# Design review: an antibody Fv against cytochrome c556

The target was cytochrome c556 from Gammaproteobacteria. Its binding site was a mostly helical surface, rich in acidic side chains with hydrophobic patches among them.

Target sequence: MHHLSRSGLSLLLVFLLGWLPIQAQAEMSARDVDLRIDTFDEIDRLFKALRFKVVNQRSTDRQGAMVYSSELVRLGYRLPDLFDHPSPREMFPQSRARPEIWNRKDRYDFLMDEFLDNLEKIHEDLSAGRMSQAGQLIDRTAQGCRRCHNTFRYR

Starting Fv: VH: EVQLVESGGGLVQPGRSLRLSCTASGFTFSFFRMDWVRQAPGKGLEWVAEINNNDGIVHTEYAESVKGRFTISRDDSKSIVYLQMNSLRTEDTALYYCTRSRTIPGSRRRRTPMRVWGKGTTVTVSS VL: DIQMTQSPSSVSASVGDRVTITCRASQSVGLSLNWYQQKPGKAPKLLIYKTSTLRSGVPSRFSGSGSGTDFTLTISSLQPEDFASYFCQQDNSLPLTFGGGTKVEME

Backbone model:
């Protein structure tokens, strides 16, 4: 009778499959969360540097400002994919993400789209030499970041 | 504001060649995926080709119906995307749109929606 | 290739009506489904991406839903400016493919 081997195999497979799927999912999600945190940290650093140069210093160094704005666009484009799966602080203590990101995903994606649009427009204004217009947009983008953080990020 | 302006359309005989241009203003080409999408008279939309920059490496892709006949290329110094169309057929008759999309750095599979569209340029292939 | 089938091909509707357009993929596209609006003589405009996310500036009467193979665009209360053709498009895999379109016209 092969019932014993099927029962024993089923128990072992459930135990092993439980570990394998959980470990694989955690590794992929943990990697995504770490990459997300690093990406946001770099975006924050670059945005502050860009704002300081263009808004505070009122620098005429258009090419130097464009290095910051171009990198911001490139890094910004990575963000949407890093929020594809629910990964709030409740699952990953190193994260500052609130579960509202996924509970209100349409609202979050709308604000993310506005942020990316603003990064693109900042770079386009700098490319065209419109330094004052770029500075005004940088300030408005900073306000949008604060609004998004108030809703979707833990302190 | 970003604008895309297509040109180079016209009336040509089957078997001949035509080159379309898409001129863009005010952006760095290397950060965006550019596509050609066509619309035959009274018909729906058909994707034709893309040119994408993924971390400094340029990639192109083509619809099967145009593969081997059409070539997409770009000139970053002029901010122009080209579509070289060889061995034209009557079924290539369409309004050709140029589009701009965000890239996804480090990904070759994932695509983003076409957020900016040009007005189009008409290609008519007729005897 | 992933074939996109839209229905209906046309809809006659009045201002204020609720309009529903469906799009079916021949195989799963996950959430990678976009909706475009095209008015006569104009280029398409992106309305919705990732199934349900409105592009900035698109009125809230537009909504998208679905997943996998079955998707829906809904206009909750049709306005005069909404008479147009609507196209779904998948960007899950190459070749990028569009639905055949749905013309929404005044009746």
């Amino acid at each position: 009778m092969h019932h014993l081997s099927r029962s024993g195999l089923s128990l072992l497979l459930v135990f092993l499959l439980g570990w394998l799927p959980i470990q694989a999912q955690a590794e992929m999600s943990a990697r995504d969360v770490d990459l997300r945190i690093d990406t946001f940290d770099e975006i924050d650093r670059l945005f502050k540097a860009l704002r300081f140069k263009v808004v505070n210093q009122r620098s005429t160094d258009r090419q130097g400002a464009m290095v910051y704005s171009s990198e911001l666009v490139r890094l910004g484009y990575r963000l949407p994919d890093l929020f594809d799966h629910p990964s709030p602080r409740e699952m990953f203590p190193q994260s500052r993400a609130r579960p509202e990101i996924w509970n209100r995903k349409d609202r979050y994606d709308f604000l993310m789209d506005e942020f990316l649009d603003n990064l693109e427009k900042i770079h386009e204004d700098l490319s065209a030499g419109r330094m004052s217009q770029a500075g005004q947009l940088i300030d408005r983008t900073a306000q949008g970041c604060r609004r998004c953080h108030n809703t979707f990020r833990y302190r | 504001e970003v604008q895309l302006v297509e040109s180079g359309g016209g009336l040509v005989q089957p078997g001949r060649s035509l080159r379309l241009s898409c001129t863009a203003s005010g952006f760095t080409f290397s950060f965006f995926r550019m596509d050609w999408v066509r619309q035959a008279p009274g018909k729906g939309l058909e994707w034709v080709a893309e040119i994408n920059n993924n971390d400094g490496i340029v990639h192109t892709e083509y619809a099967e119906s145009v593969k081997g006949r059409f070539t997409i290329s770009r000139d970053d110094s002029k901010s122009i995307v080209y579509l070289q169309m060889n061995s034209l057929r009557t079924e290539d008759t369409a309004l050709y749109y140029c589009t701009r999309s965000r890239t996804i750095p480090g990904s070759r599979r994932r695509r983003t929606p076409m957020r900016v569209w040009g007005k189009g340029t008409t290609v008519t292939v007729s005897s | 290739d992933i074939q996109m089938t839209q229905s209906p091909s046309s809809v006659s509707a009045s201002v204020g009506d609720r309009v529903t357009i469906t799009c079916r993929a021949s195989q799963s596209v996950g959430l990678s489904l976009n909706w475009y609006q095209q008015k006569p003589g104009k280029a398409p405009k992106l309305l919705i991406y990732k199934t349900s996310t409105l592009r900035s500036g698109v009125p809230s009467r537009f909504s998208g839903s679905g997943s996998g193979t079955d998707f829906t665009l809904t206009i909750s209360s049709l306005q005069p400016e909404d008479f147009a053709s609507y196209f779904c498009q998948q960007d899950n895999s190459l070749p990028l493919t569009f639905g055949g379109g749905t013309k929404v016209e005044m009746e």

The site's acidic residues included D81, D84, D109, D113, D117 and E120, while V73, Y77, P80, F110, L116 and H123 offered packing surfaces. Binder residues are labeled VH or VL and numbered sequentially along each chain; unlabeled residues belong to the target. All structures were computed, so every effect on binding is a prediction and not a measurement.

## 1. VH unchanged, VL T53→V

In CDR-L2, VL T53 packed against D109 and hydrogen-bonded to it. Valine was predicted to be damaging, and the starting design stayed. The mutant could not be placed reliably, but the likely cost was trading a hydroxyl for a methyl beside a carboxylate.

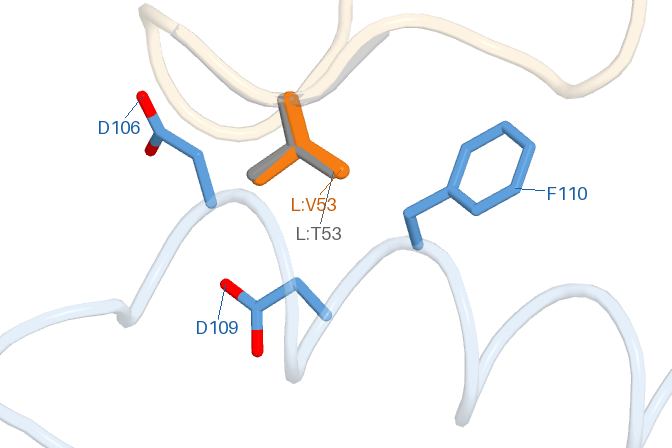
VL T53→V overlaid on the earlier pose, with the old side chain gray, the new one orange, and target D106, D109 and F110 blue. In every panel, a dashed line is a polar contact in that particular model; a bond that most other predictions lack is treated as absent in the text.

## 2. VH F31→Y

VH F31, in CDR-H1, rested against S70 and H123. Adding a hydroxyl was predicted to be damaging. No dependable pose emerged, though the ring's tip may have lacked room for a polar group.

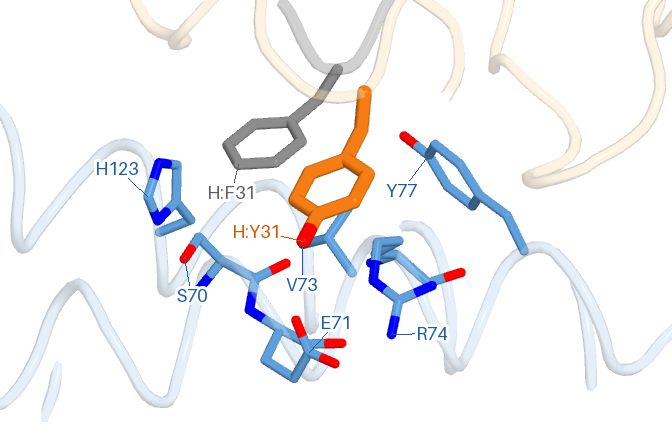
VH F31→Y overlaid on the earlier pose, near S70, V73, Y77 and H123.

## 3. VH R115→K

VH R115 in CDR-H3 formed a salt bridge with D113. Lysine was predicted to be advantageous and was carried forward. It bridged both D113 and D117, suggesting that its compact charged tip fitted better between them. Elsewhere, VH R102 gained a hydrogen bond to the D113 backbone, VL S56 gained one to E114, and VL T53 met F110, while VH R110 lost its packing against D81.

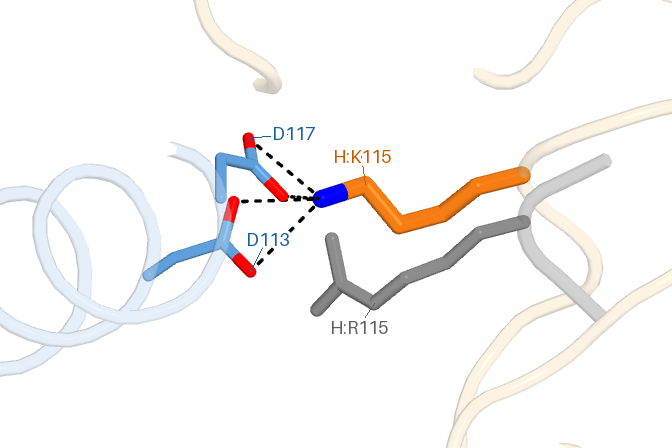
VH R115→K beside D113 and D117.

## 4. VL R55→E

VL R55 of CDR-L2 only grazed F110. The charge reversal was predicted to be severely damaging, and left the binding geometry uncertain. So slight a contact could hardly explain this; repulsion between glutamate and the acidic surface seemed more likely.

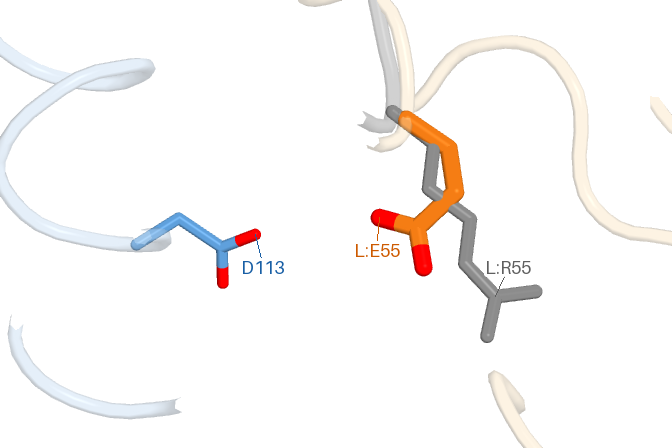
VL R55→E overlaid on the earlier pose, with D113.

## 5. VH T103→N

VH T103, in CDR-H3, made only glancing contact with Y77. The mutation was predicted to be advantageous and joined VH K115 in the best design so far. Asparagine also just brushed Y77. VH T28 gained packing against H123, but VH F27 lost packing against E124, VH R100 lost its E124 salt bridge, and VH R102 lost its bond to the D113 backbone. These changes did not explain the gain.

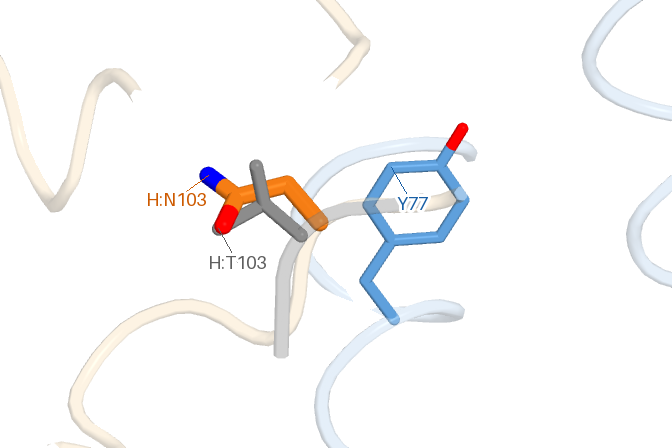
VH T103→N next to Y77.

## 6. VH F31→L

By now, VH F31 lay against S70, V73, Y77 and H123. Leucine was predicted to be highly damaging. Its contacts could not be assigned with confidence, but a smaller, branched side chain probably could not cover this patch as the flat ring had.

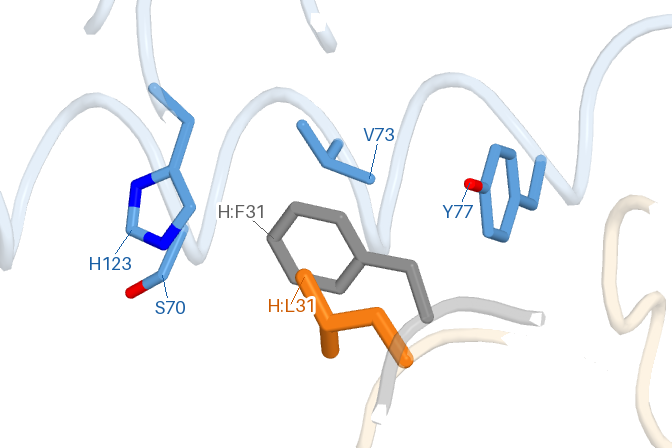
VH F31→L with S70, V73, Y77 and H123.

## 7. VL T53→R

In the best design so far, VL T53 packed against D109 and F110. The predicted effect of arginine was damaging. It formed salt bridges with D81 and D84, hydrogen-bonded to the P80 backbone and packed against P80 and D109, while VH D55 paired with R74. However, the arginine approached positively charged K105, and VH P105 lost its packing against Y77. Those costs may have outweighed the new bonds. Together with the valine mutant, this suggested a preference for a small polar residue.

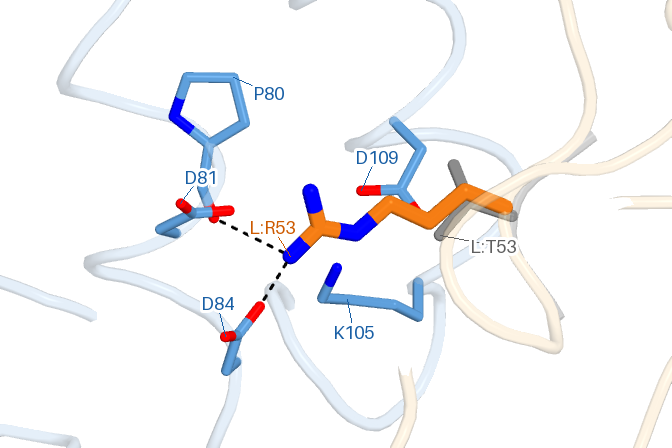
VL T53→R with P80, D81, D84, K105 and D109, the old binder overlaid on the new pose.

## 8. VH F31→M

Methionine replaced the VH F31 ring that contacted S70, V73, Y77 and H123. This was predicted to be strongly damaging. The new side chain reached S70, V73 and H123 but not Y77, the pose moved, and VH T28 stopped packing against H123. A flexible chain apparently could not brace the loop as phenylalanine did.

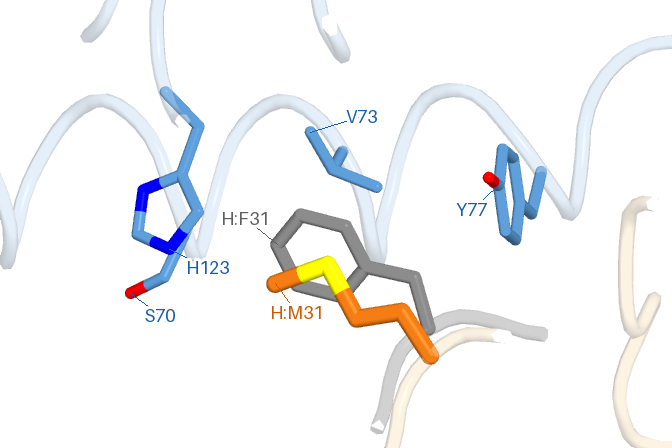
VH F31→M among S70, V73, Y77 and H123.

## 9. VL S52→N

VL S52 in CDR-L2 was by then scarcely in contact with D106. Asparagine was predicted to be tolerated, with no clear benefit, and was not kept. It remained just as peripheral, which probably accounted for the neutral result, although VH F31 lost its packing against S70.

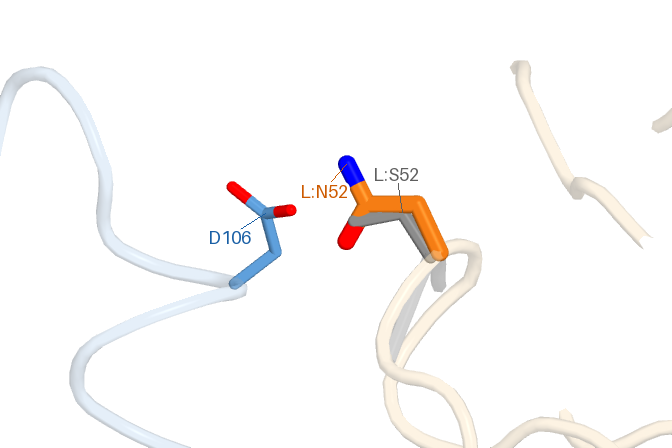
VL S52→N near D106.

## 10. VH F27→Y

VH F27 of CDR-H1 lightly touched E124. The prediction was essentially unchanged with tyrosine, so phenylalanine stayed. Tyrosine packed against E124, VH R100 regained its salt bridge there, and hydrogen bonds linked the VH F31 backbone to Y77 and VL S56 to E114. Why these additions brought no advantage was unclear.

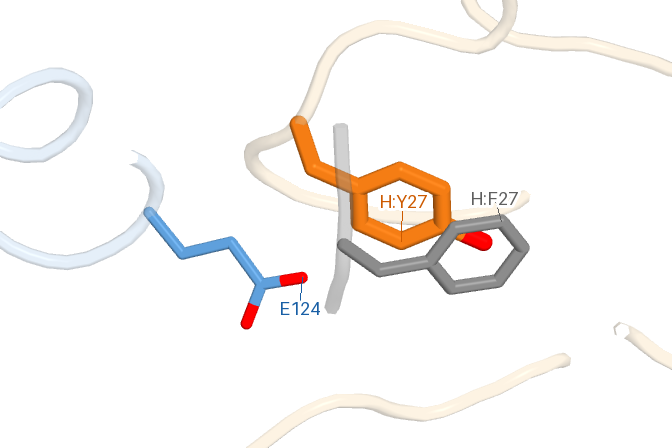
VH F27→Y beside E124.

## 11. VH R102→N

From CDR-H3, VH R102 packed against Y77 and L116 and formed salt bridges with D113, D117 and E120. Asparagine was predicted to be severely damaging, and gave no trustworthy pose. A short, neutral side chain presumably supplied neither the reach for that packing nor the charge for the acidic cluster.

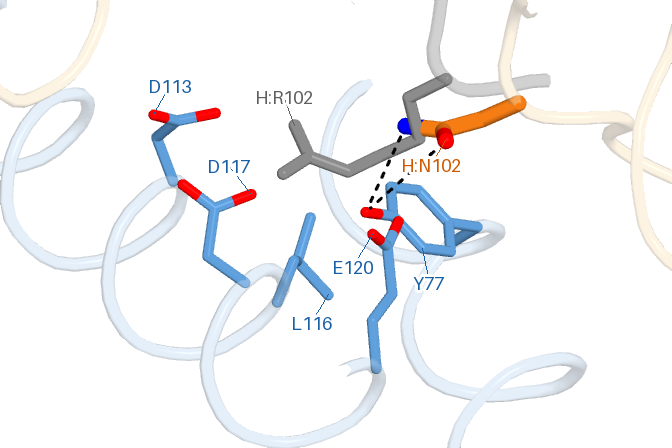
VH R102→N with Y77, D113, L116, D117 and E120.

## 12. VH F32→I

VH F32 in CDR-H1 leaned on E120. Isoleucine here was predicted to be very damaging. The complex could not be modeled reliably, but a branched side chain may have failed to replace the ring's broad face against E120, also a partner of VH R102.

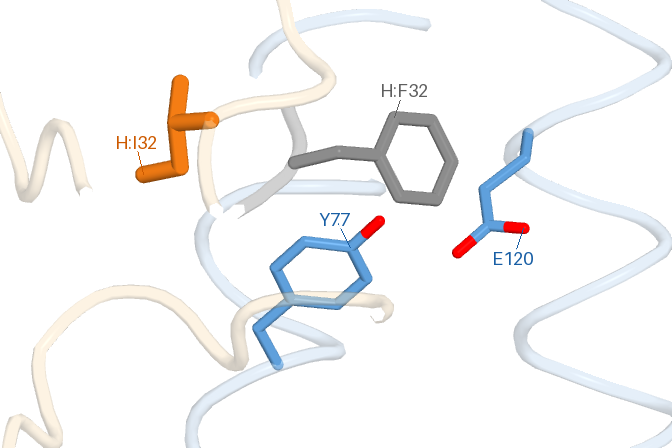
VH F32→I overlaid on the earlier pose, near Y77 and E120.

## 13. VH K115→R

This mutation restored the starting residue where VH K115 bridged D113 and D117. The reversion was predicted to be strongly damaging. Arginine again paired only with D113, supporting the idea that lysine's reach to D117 mattered. That contact alone did not explain why the loss exceeded the earlier gain.

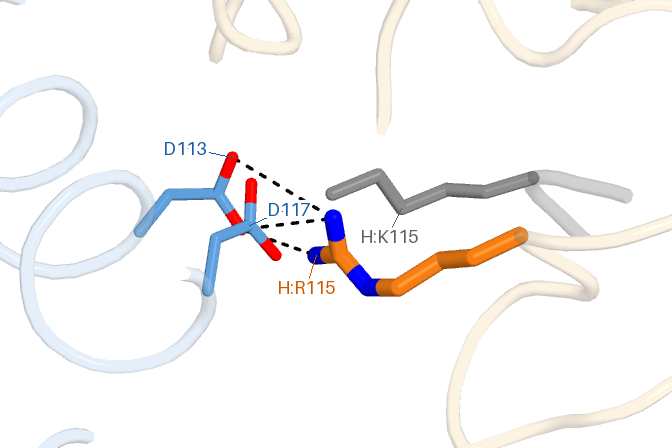
VH K115→R beside D113 and D117.

## 14. VH I104→L

VH I104, in CDR-H3, sat at the edge of contact with Y77 and D81. Leucine was predicted to be advantageous, and this mutant became the best design so far. The new side chain packed against Y77 and P80, while VH F31 gave up its packing against S70. Moving the branch point away from the backbone probably let leucine settle onto this nonpolar patch.

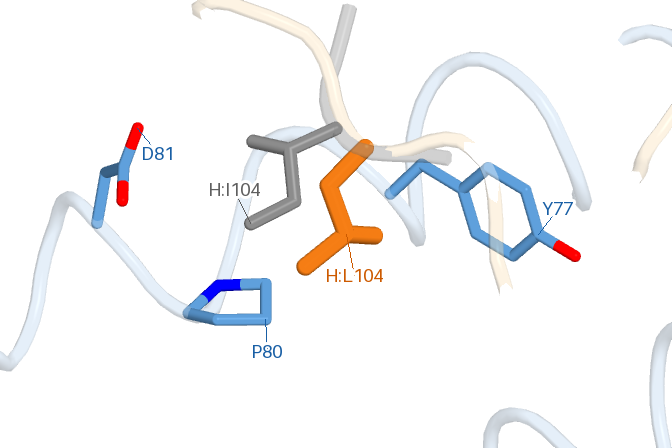
VH I104→L with Y77, P80 and D81.

## 15. VH F31→L

With VH L104 in place, VH F31 contacted V73, Y77 and H123. Leucine was again predicted to be damaging, though less severely than before. It packed only against V73, consistent with a ring being needed to span from Y77 to H123.

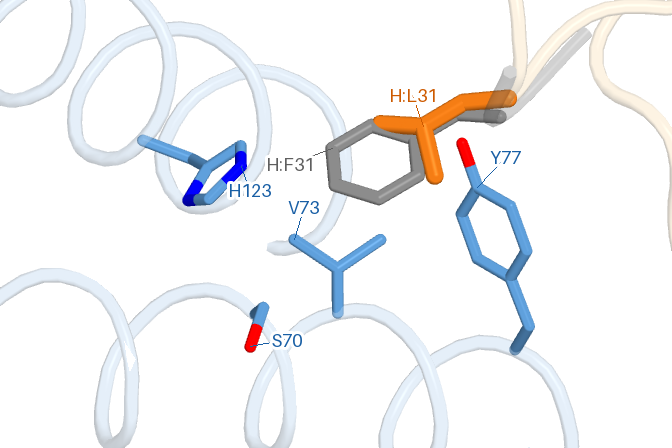
VH F31→L near S70, V73, Y77 and H123.

## 16. VL L54→F

VL L54 of CDR-L2 made marginal contact with F110. Phenylalanine was predicted to be tolerated but no better, and was not adopted. The larger side chain still only skimmed F110, so its bulk apparently added little to the interface.

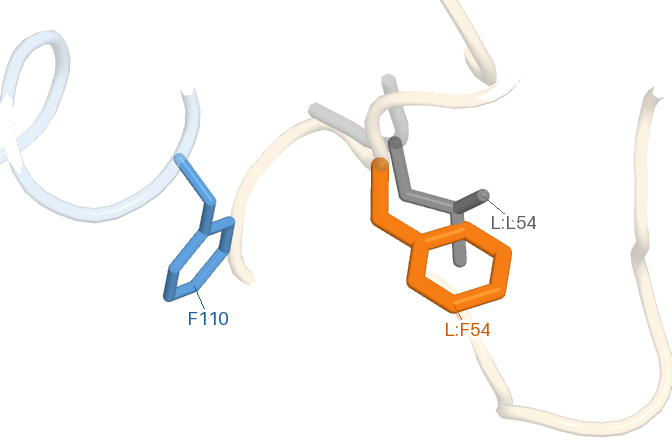
VL L54→F next to F110.

## The resulting design

The best design overall carried VH T103→N + VH I104→L + VH R115→K. It was predicted to be far better than the starting Fv, and its interface was modeled with confidence.

Final Fv: VH: EVQLVESGGGLVQPGRSLRLSCTASGFTFSFFRMDWVRQAPGKGLEWVAEINNNDGIVHTEYAESVKGRFTISRDDSKSIVYLQMNSLRTEDTALYYCTRSRNLPGSRRRRTPMKVWGKGTTVTVSS VL: DIQMTQSPSSVSASVGDRVTITCRASQSVGLSLNWYQQKPGKAPKLLIYKTSTLRSGVPSRFSGSGSGTDFTLTISSLQPEDFASYFCQQDNSLPLTFGGGTKVEME

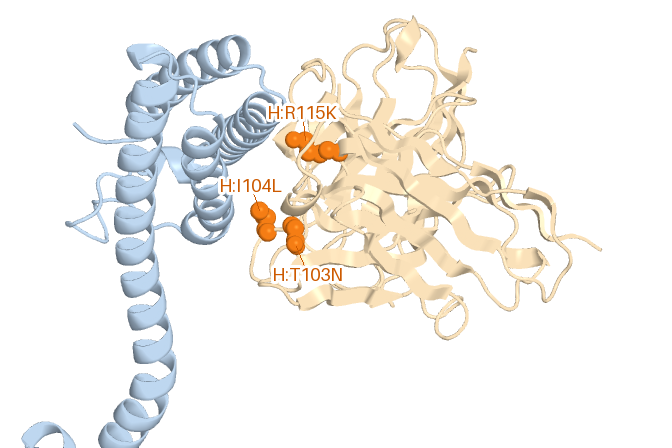
The final complex, with the target pale blue, the binder pale orange, and side chains that differ from the start as orange spheres.

## What the target wanted from a binder

The predictions favored well-placed positive charge in CDR-H3: arginine at VH 102 against D113, D117 and E120, and lysine over arginine at VH 115. VH R110 paired with D81 and D84 but was never varied. For packing, they favored phenylalanine at VH 31 and VH 32, and leucine at VH 104 against Y77 and P80. Small, polar threonine suited VL 53, and asparagine was preferred at VH 103 for no evident reason.

They argued against replacing either of those phenylalanines with an aliphatic side chain, adding a hydroxyl at VH 31, making VH 102 short and neutral, or placing an acid at VL 55. Extra contacts alone were a poor guide: tyrosine at VH 27 brought no predicted gain, and arginine at VL 53, close to K105, was predicted to be damaging despite its salt bridges.